Target, a calcium-mediated lectin domain-containing protein from Ophiocordycipitaceae: MPAKVHISANKAIISGASGNFRSATIKANADVLQLVTIRVDETDFRFTGMGEADKIIGSTQLPDSFDKIEVTSEFVDGQKARPSVELRNMGFSSLGAGGKLVIVAENGDDESFDDTIIEFHA

Starting minibinder, 78 residues: MKFKLRLIRKGKSIKLIINIDGKEVIYLEAIGSPDSFIFKIKNKKSKYFYYFKSDMSDEELLEYLQIIFSIYIDELLQ

The site centers on a target strand running from T43 to G49. Binder residues K47, F49 and Y51 pair with it through backbone hydrogen bonds, while a binder helix lies against target L33, R46, T48, M50, V76, Q79 and A81. All structures are predicted, and every effect on binding is a computed judgment of a modelled interface, not a measurement. Below, residues belong to the binder unless marked as the target's.

The first design is Y48->E/Y64->F. Y48 rests on target R46, and the helix residue Y64 on target L33 and M50. The modelled interface deteriorates, and the starting sequence remains the incumbent. No reliable pose emerges, so neither new contacts nor individual blame can be assigned.

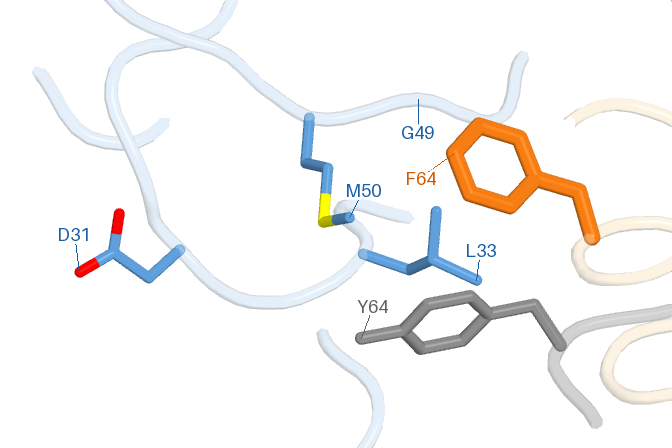
Y64->F beside target L33, G49 and M50, with the old side chain in gray, the new one in orange and target residues in blue. In every panel, a dashed line is a polar contact in that particular model; only those that persist from model to model count as bonds in the text.

K47->T alters a strand residue that packs against target F45 and forms backbone hydrogen bonds with target D44 and R46. Computed binding goes up sharply, making this the incumbent. The strand pairing slides by about two residues: T47 bonds to the backbone of target E42 and D44, and F49 to that of target D44. Threonine is β-branched and suits an extended strand, which may explain the gain.

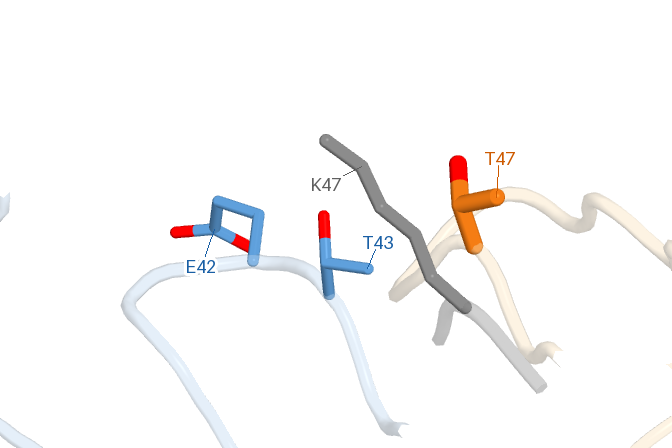
K47->T near target E42 and T43, with the old binder laid onto the new pose.

Y48->F removes the hydroxyl from a ring that now lies on target D44 and R46. This design scores far below the incumbent. F48 keeps only the arginine contact, and the strand slips back toward its starting alignment. The hydroxyl plausibly suits this charged patch better than a bare ring does.

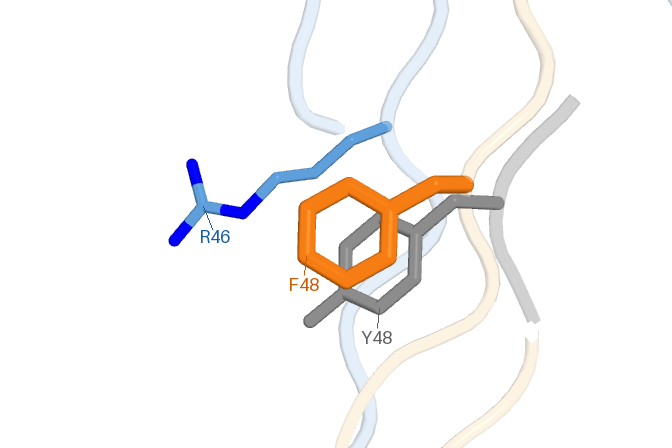
Y48->F beside target R46, with the old binder laid onto the new pose.

Y48->V/Y50->H replaces the same tyrosine and another that both packs on and hydrogen-bonds to target R46. The pair is expected to reduce affinity greatly and is dropped. The strand realigns, with V48 bonding to the backbone of target R46 and H50 to that of target R46 and T48. Losing both tyrosines around the arginine may be the cause, though their effects cannot be separated.

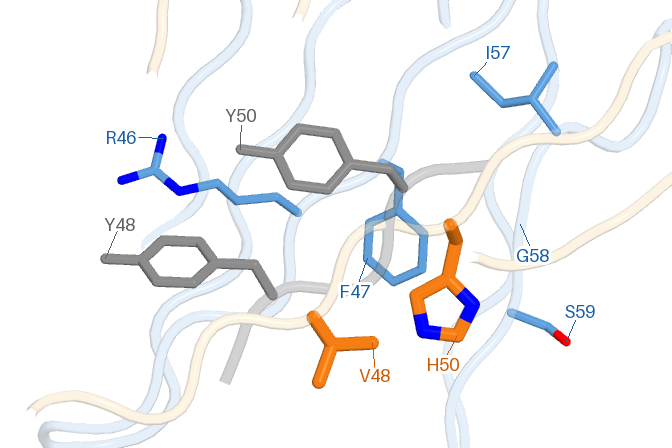
Y48->V/Y50->H with target R46, F47 and I57 to S59, the old binder laid onto the new pose.

Y64->F is next tested alone, at a position that touches target L33 in the incumbent. Computed binding goes down, so tyrosine stays. F64 still reaches target L33, and the contacts do not explain why the hydroxyl matters.

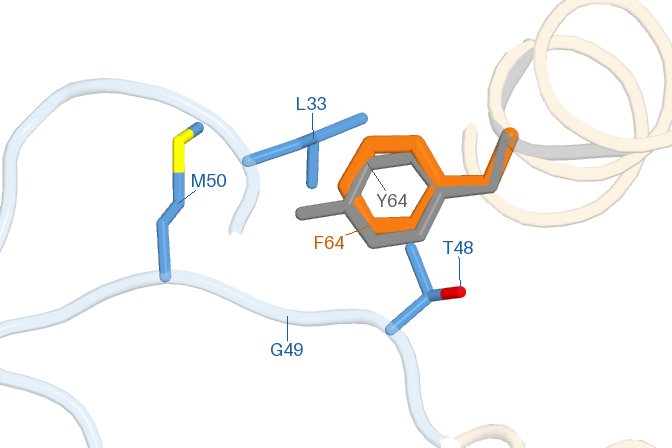
Y64->F among target L33, T48, G49 and M50.

I71->K puts a charge on the helix where isoleucine packs against target K80 and A81. The substitution is computed to be strongly unfavorable. K71 forms a salt bridge with target E74, but the pose shifts and F49 loses its backbone bond to target D44. The ion pair apparently cannot replace compact nonpolar packing.

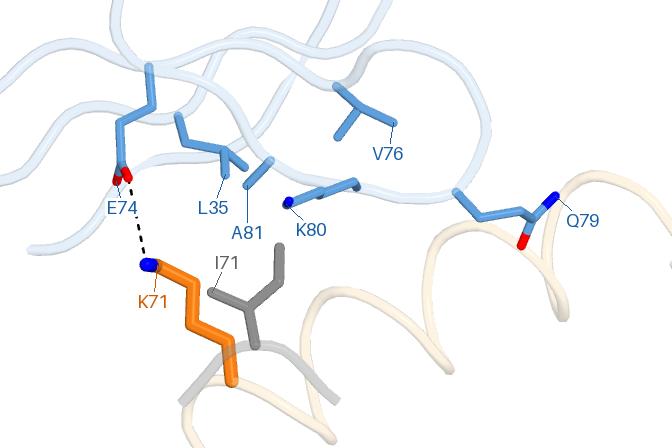
I71->K with target L35, E74, V76 and Q79 to A81.

I71->A instead trims that isoleucine, with its contacts to target K80 and A81, to a methyl group. The modelled interface deteriorates severely, and I71 is retained. No pose can be placed with confidence. Together with the lysine result, this suggests that the position needs hydrophobic bulk.

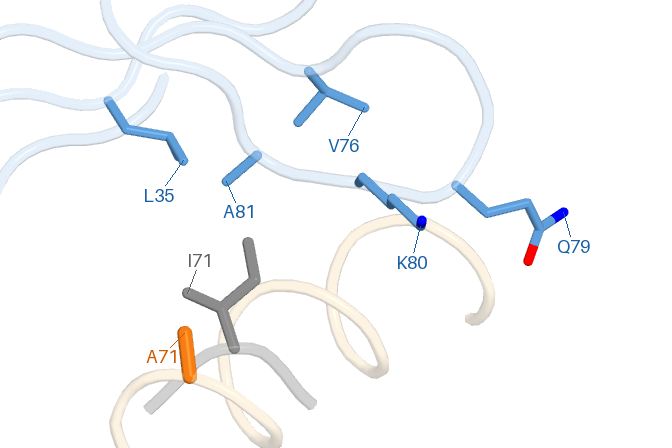
I71->A facing target L35, V76 and Q79 to A81.

S36->D/Y50->F changes a serine with no stable target contact and the tyrosine that hydrogen-bonds to target R46. The design scores above the incumbent and replaces it. D36 forms a salt bridge with target K55, and F50 settles on target T48. The strand returns to roughly its starting alignment, with backbone bonds from K45 to target D44 and from T47 to target R46, so that alignment is evidently not a drawback in itself. Either the ion pair or the new ring packing could account for the gain.

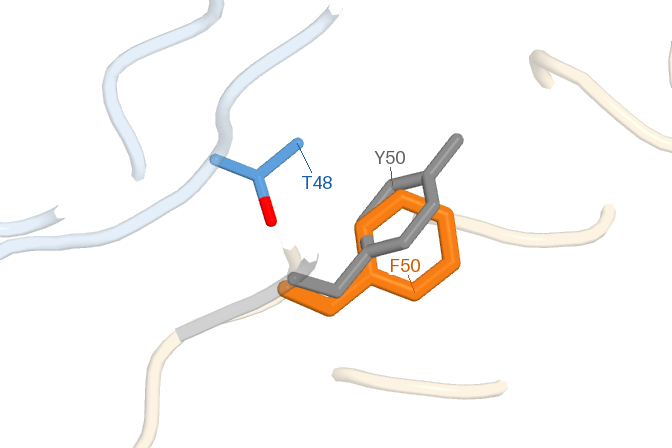
Y50->F beside target T48, with the old binder laid onto the new pose.

In Y51->S/E75->Q, the tyrosine being replaced covers target G49, K55 and I57, while the glutamate pairs with target R46 but sits near the like-charged target D44. Computed binding is essentially unchanged, and the incumbent stands. S51 keeps the backbone bond to target T48 and contact with target I57, and Q75 hydrogen-bonds to target R46. Relief of charge repulsion may offset the lost packing and salt bridge, or both positions may simply be tolerant.

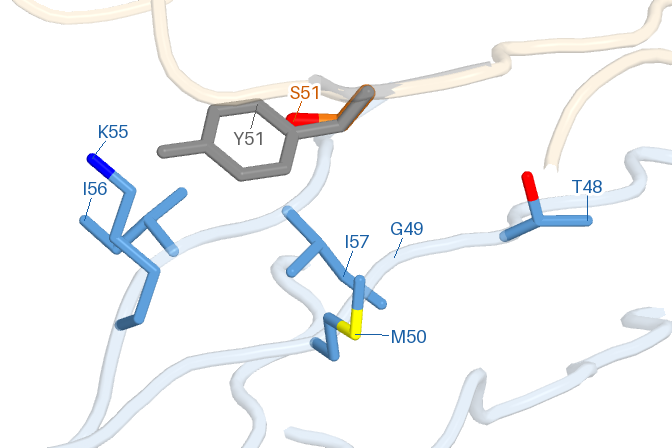
Y51->S with target T48 to M50 and K55 to I57.

P34->K changes a loop residue that has no lasting contact with the target. It is expected to enhance affinity and is carried forward. K34 makes no steady contact either, so any explanation, such as altered loop flexibility just ahead of D36, is conjecture.

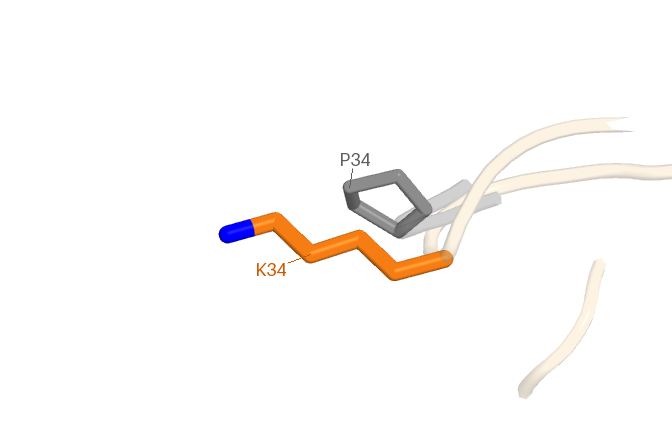
P34->K, with no target residue close enough to be drawn.

S46->K lengthens a small strand residue that lies against target D44. Computed binding goes down steeply, and the lysine is discarded. K46 forms a salt bridge with target D44 but also approaches the positive target R39. The strand slides, and the bridge from D36 to target K55 breaks. A long cation seems a poor fit between these opposite charges.

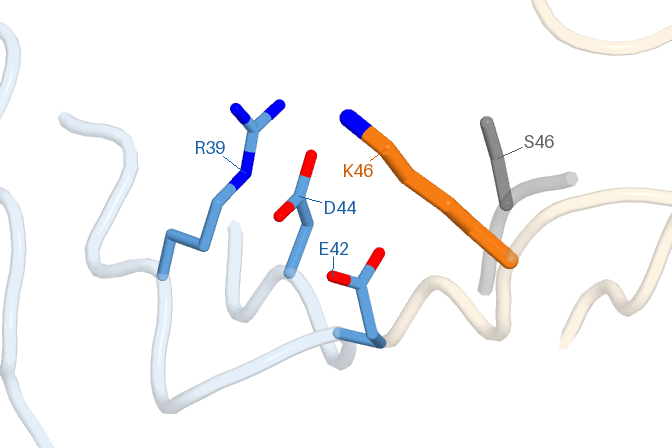
S46->K with target R39, E42 and D44, the old binder laid onto the new pose.

D36->Q/S46->N replaces the partner of target K55 along with the serine on target D44. The combination is computed to be unfavorable and is not kept. Q36 hydrogen-bonds to the backbone of target S59, while N46 touches target E42 and bonds to target T43 and D44. The strand slides again, and the new hydrogen bonds probably fail to repay the lost salt bridge and backbone pairing.

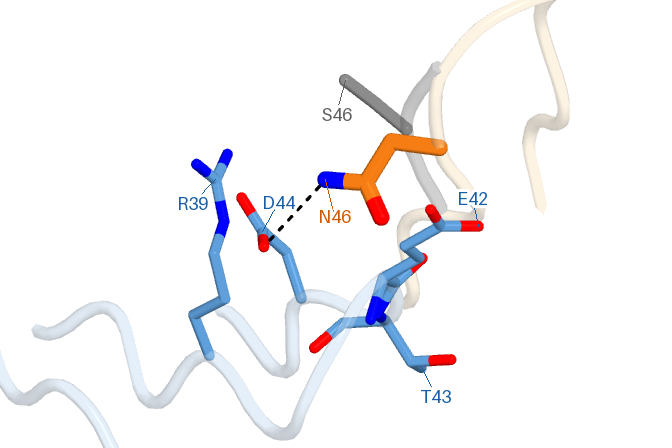
S46->N with target R39 and E42 to D44, the old binder laid onto the new pose.

S46->T/I68->V adds a methyl group to the residue on target D44 and removes one from a helix residue touching target L33 and T48. The modelled interface improves, giving a new incumbent. T46 packs on both target D44 and R46, and V68 retains target T48. Y64 gives up target M50 but now hydrogen-bonds to the side chain and backbone of target T48. Threonine may steady the strand while valine lets the helix reseat, but neither is tested alone.

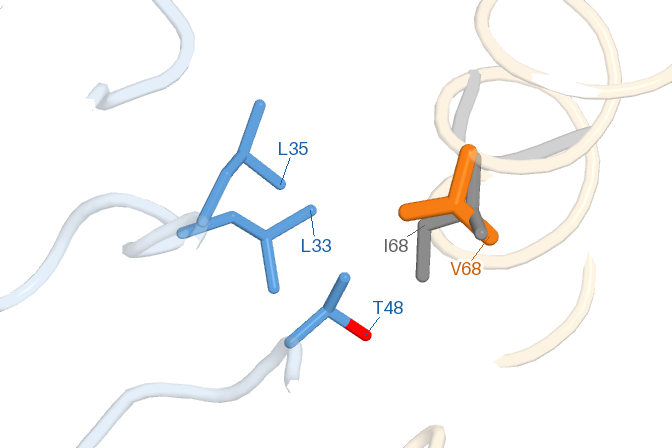
I68->V near target L33, L35 and T48.

F50->A/I71->V shrinks the side chains that rest on target T48 and A81, respectively. The design scores well below the incumbent, by a wide margin. A50 only grazes target T48, V71 hardly reaches target L35 and A81, and Y64 loses its bond to the backbone of target T48. Thinner packing on both strand and helix is the likely cost.

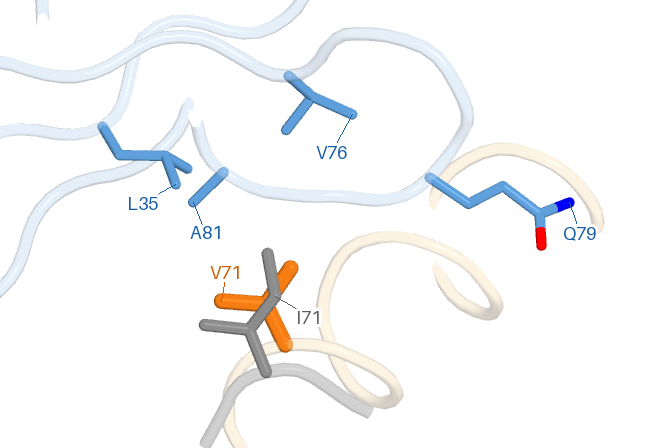
I71->V facing target L35, V76, Q79 and A81.

Y64->V removes the ring that touches target L33 and the hydroxyl that bonds to target T48. This is expected to reduce affinity substantially, and Y64 is kept. Valine preserves the contact with target L33 but cannot make the hydrogen bonds. Since phenylalanine also fared poorly in an earlier pose, the whole tyrosine side chain seems to count.

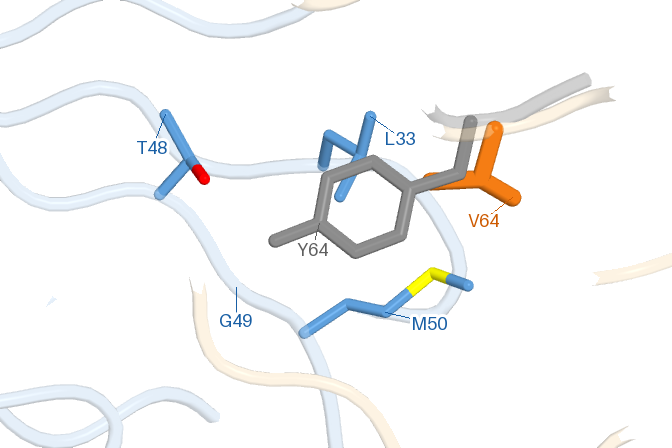
Y64->V among target L33, T48, G49 and M50.

F50->L/I71->V again changes the residues on target T48 and A81. Computed binding goes down, and the incumbent holds. Both L50 and V71 keep their contacts, presumably with a less complete fit. The loss is smaller than with F50->A/I71->V, and because those designs differ only at position 50, bulk there appears to help.

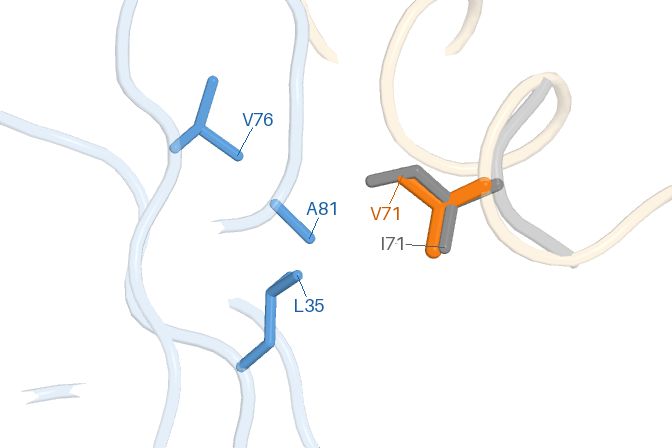
I71->V near target L35, V76 and A81.

The best design overall carries P34->K/S36->D/S46->T/K47->T/Y50->F/I68->V. It scores far above the starting sequence, and its interface is predicted with confidence.

Final sequence: MKFKLRLIRKGKSIKLIINIDGKEVIYLEAIGSKDDFIFKIKNKKTTYFFYFKSDMSDEELLEYLQIVFSIYIDELLQ

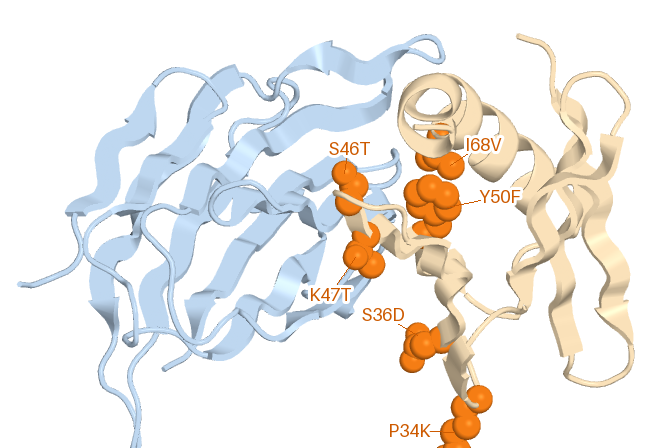
The final complex, with the target in pale blue, the binder in pale orange and side chains that differ from the start as orange spheres.

For this target, the predictions favor a binder strand that pairs with the backbone of target D44, R46 and T48 through positions 45, 47, 49 and 51. Threonine is preferred to lysine at 47 and also suits 46. Tyrosine is favored at 48, over target R46, and a large hydrophobic residue, preferably phenylalanine, at 50, over target T48. On the helix, the predictions favor tyrosine at 64, reaching target L33 and T48, and isoleucine at 71, against target A81. Aspartate at 36, opposite target K55, and valine at 68 each belong to a favorable pair of substitutions, while lysine at 34 helps without a steady contact. Positions 51 and 75 tolerate a joint change to serine and glutamine. The predictions argue against removing the hydroxyl at 48 or 64, shrinking the side chains at 50 and 71, and placing lysine at 46 or 71, even where it gains a salt bridge.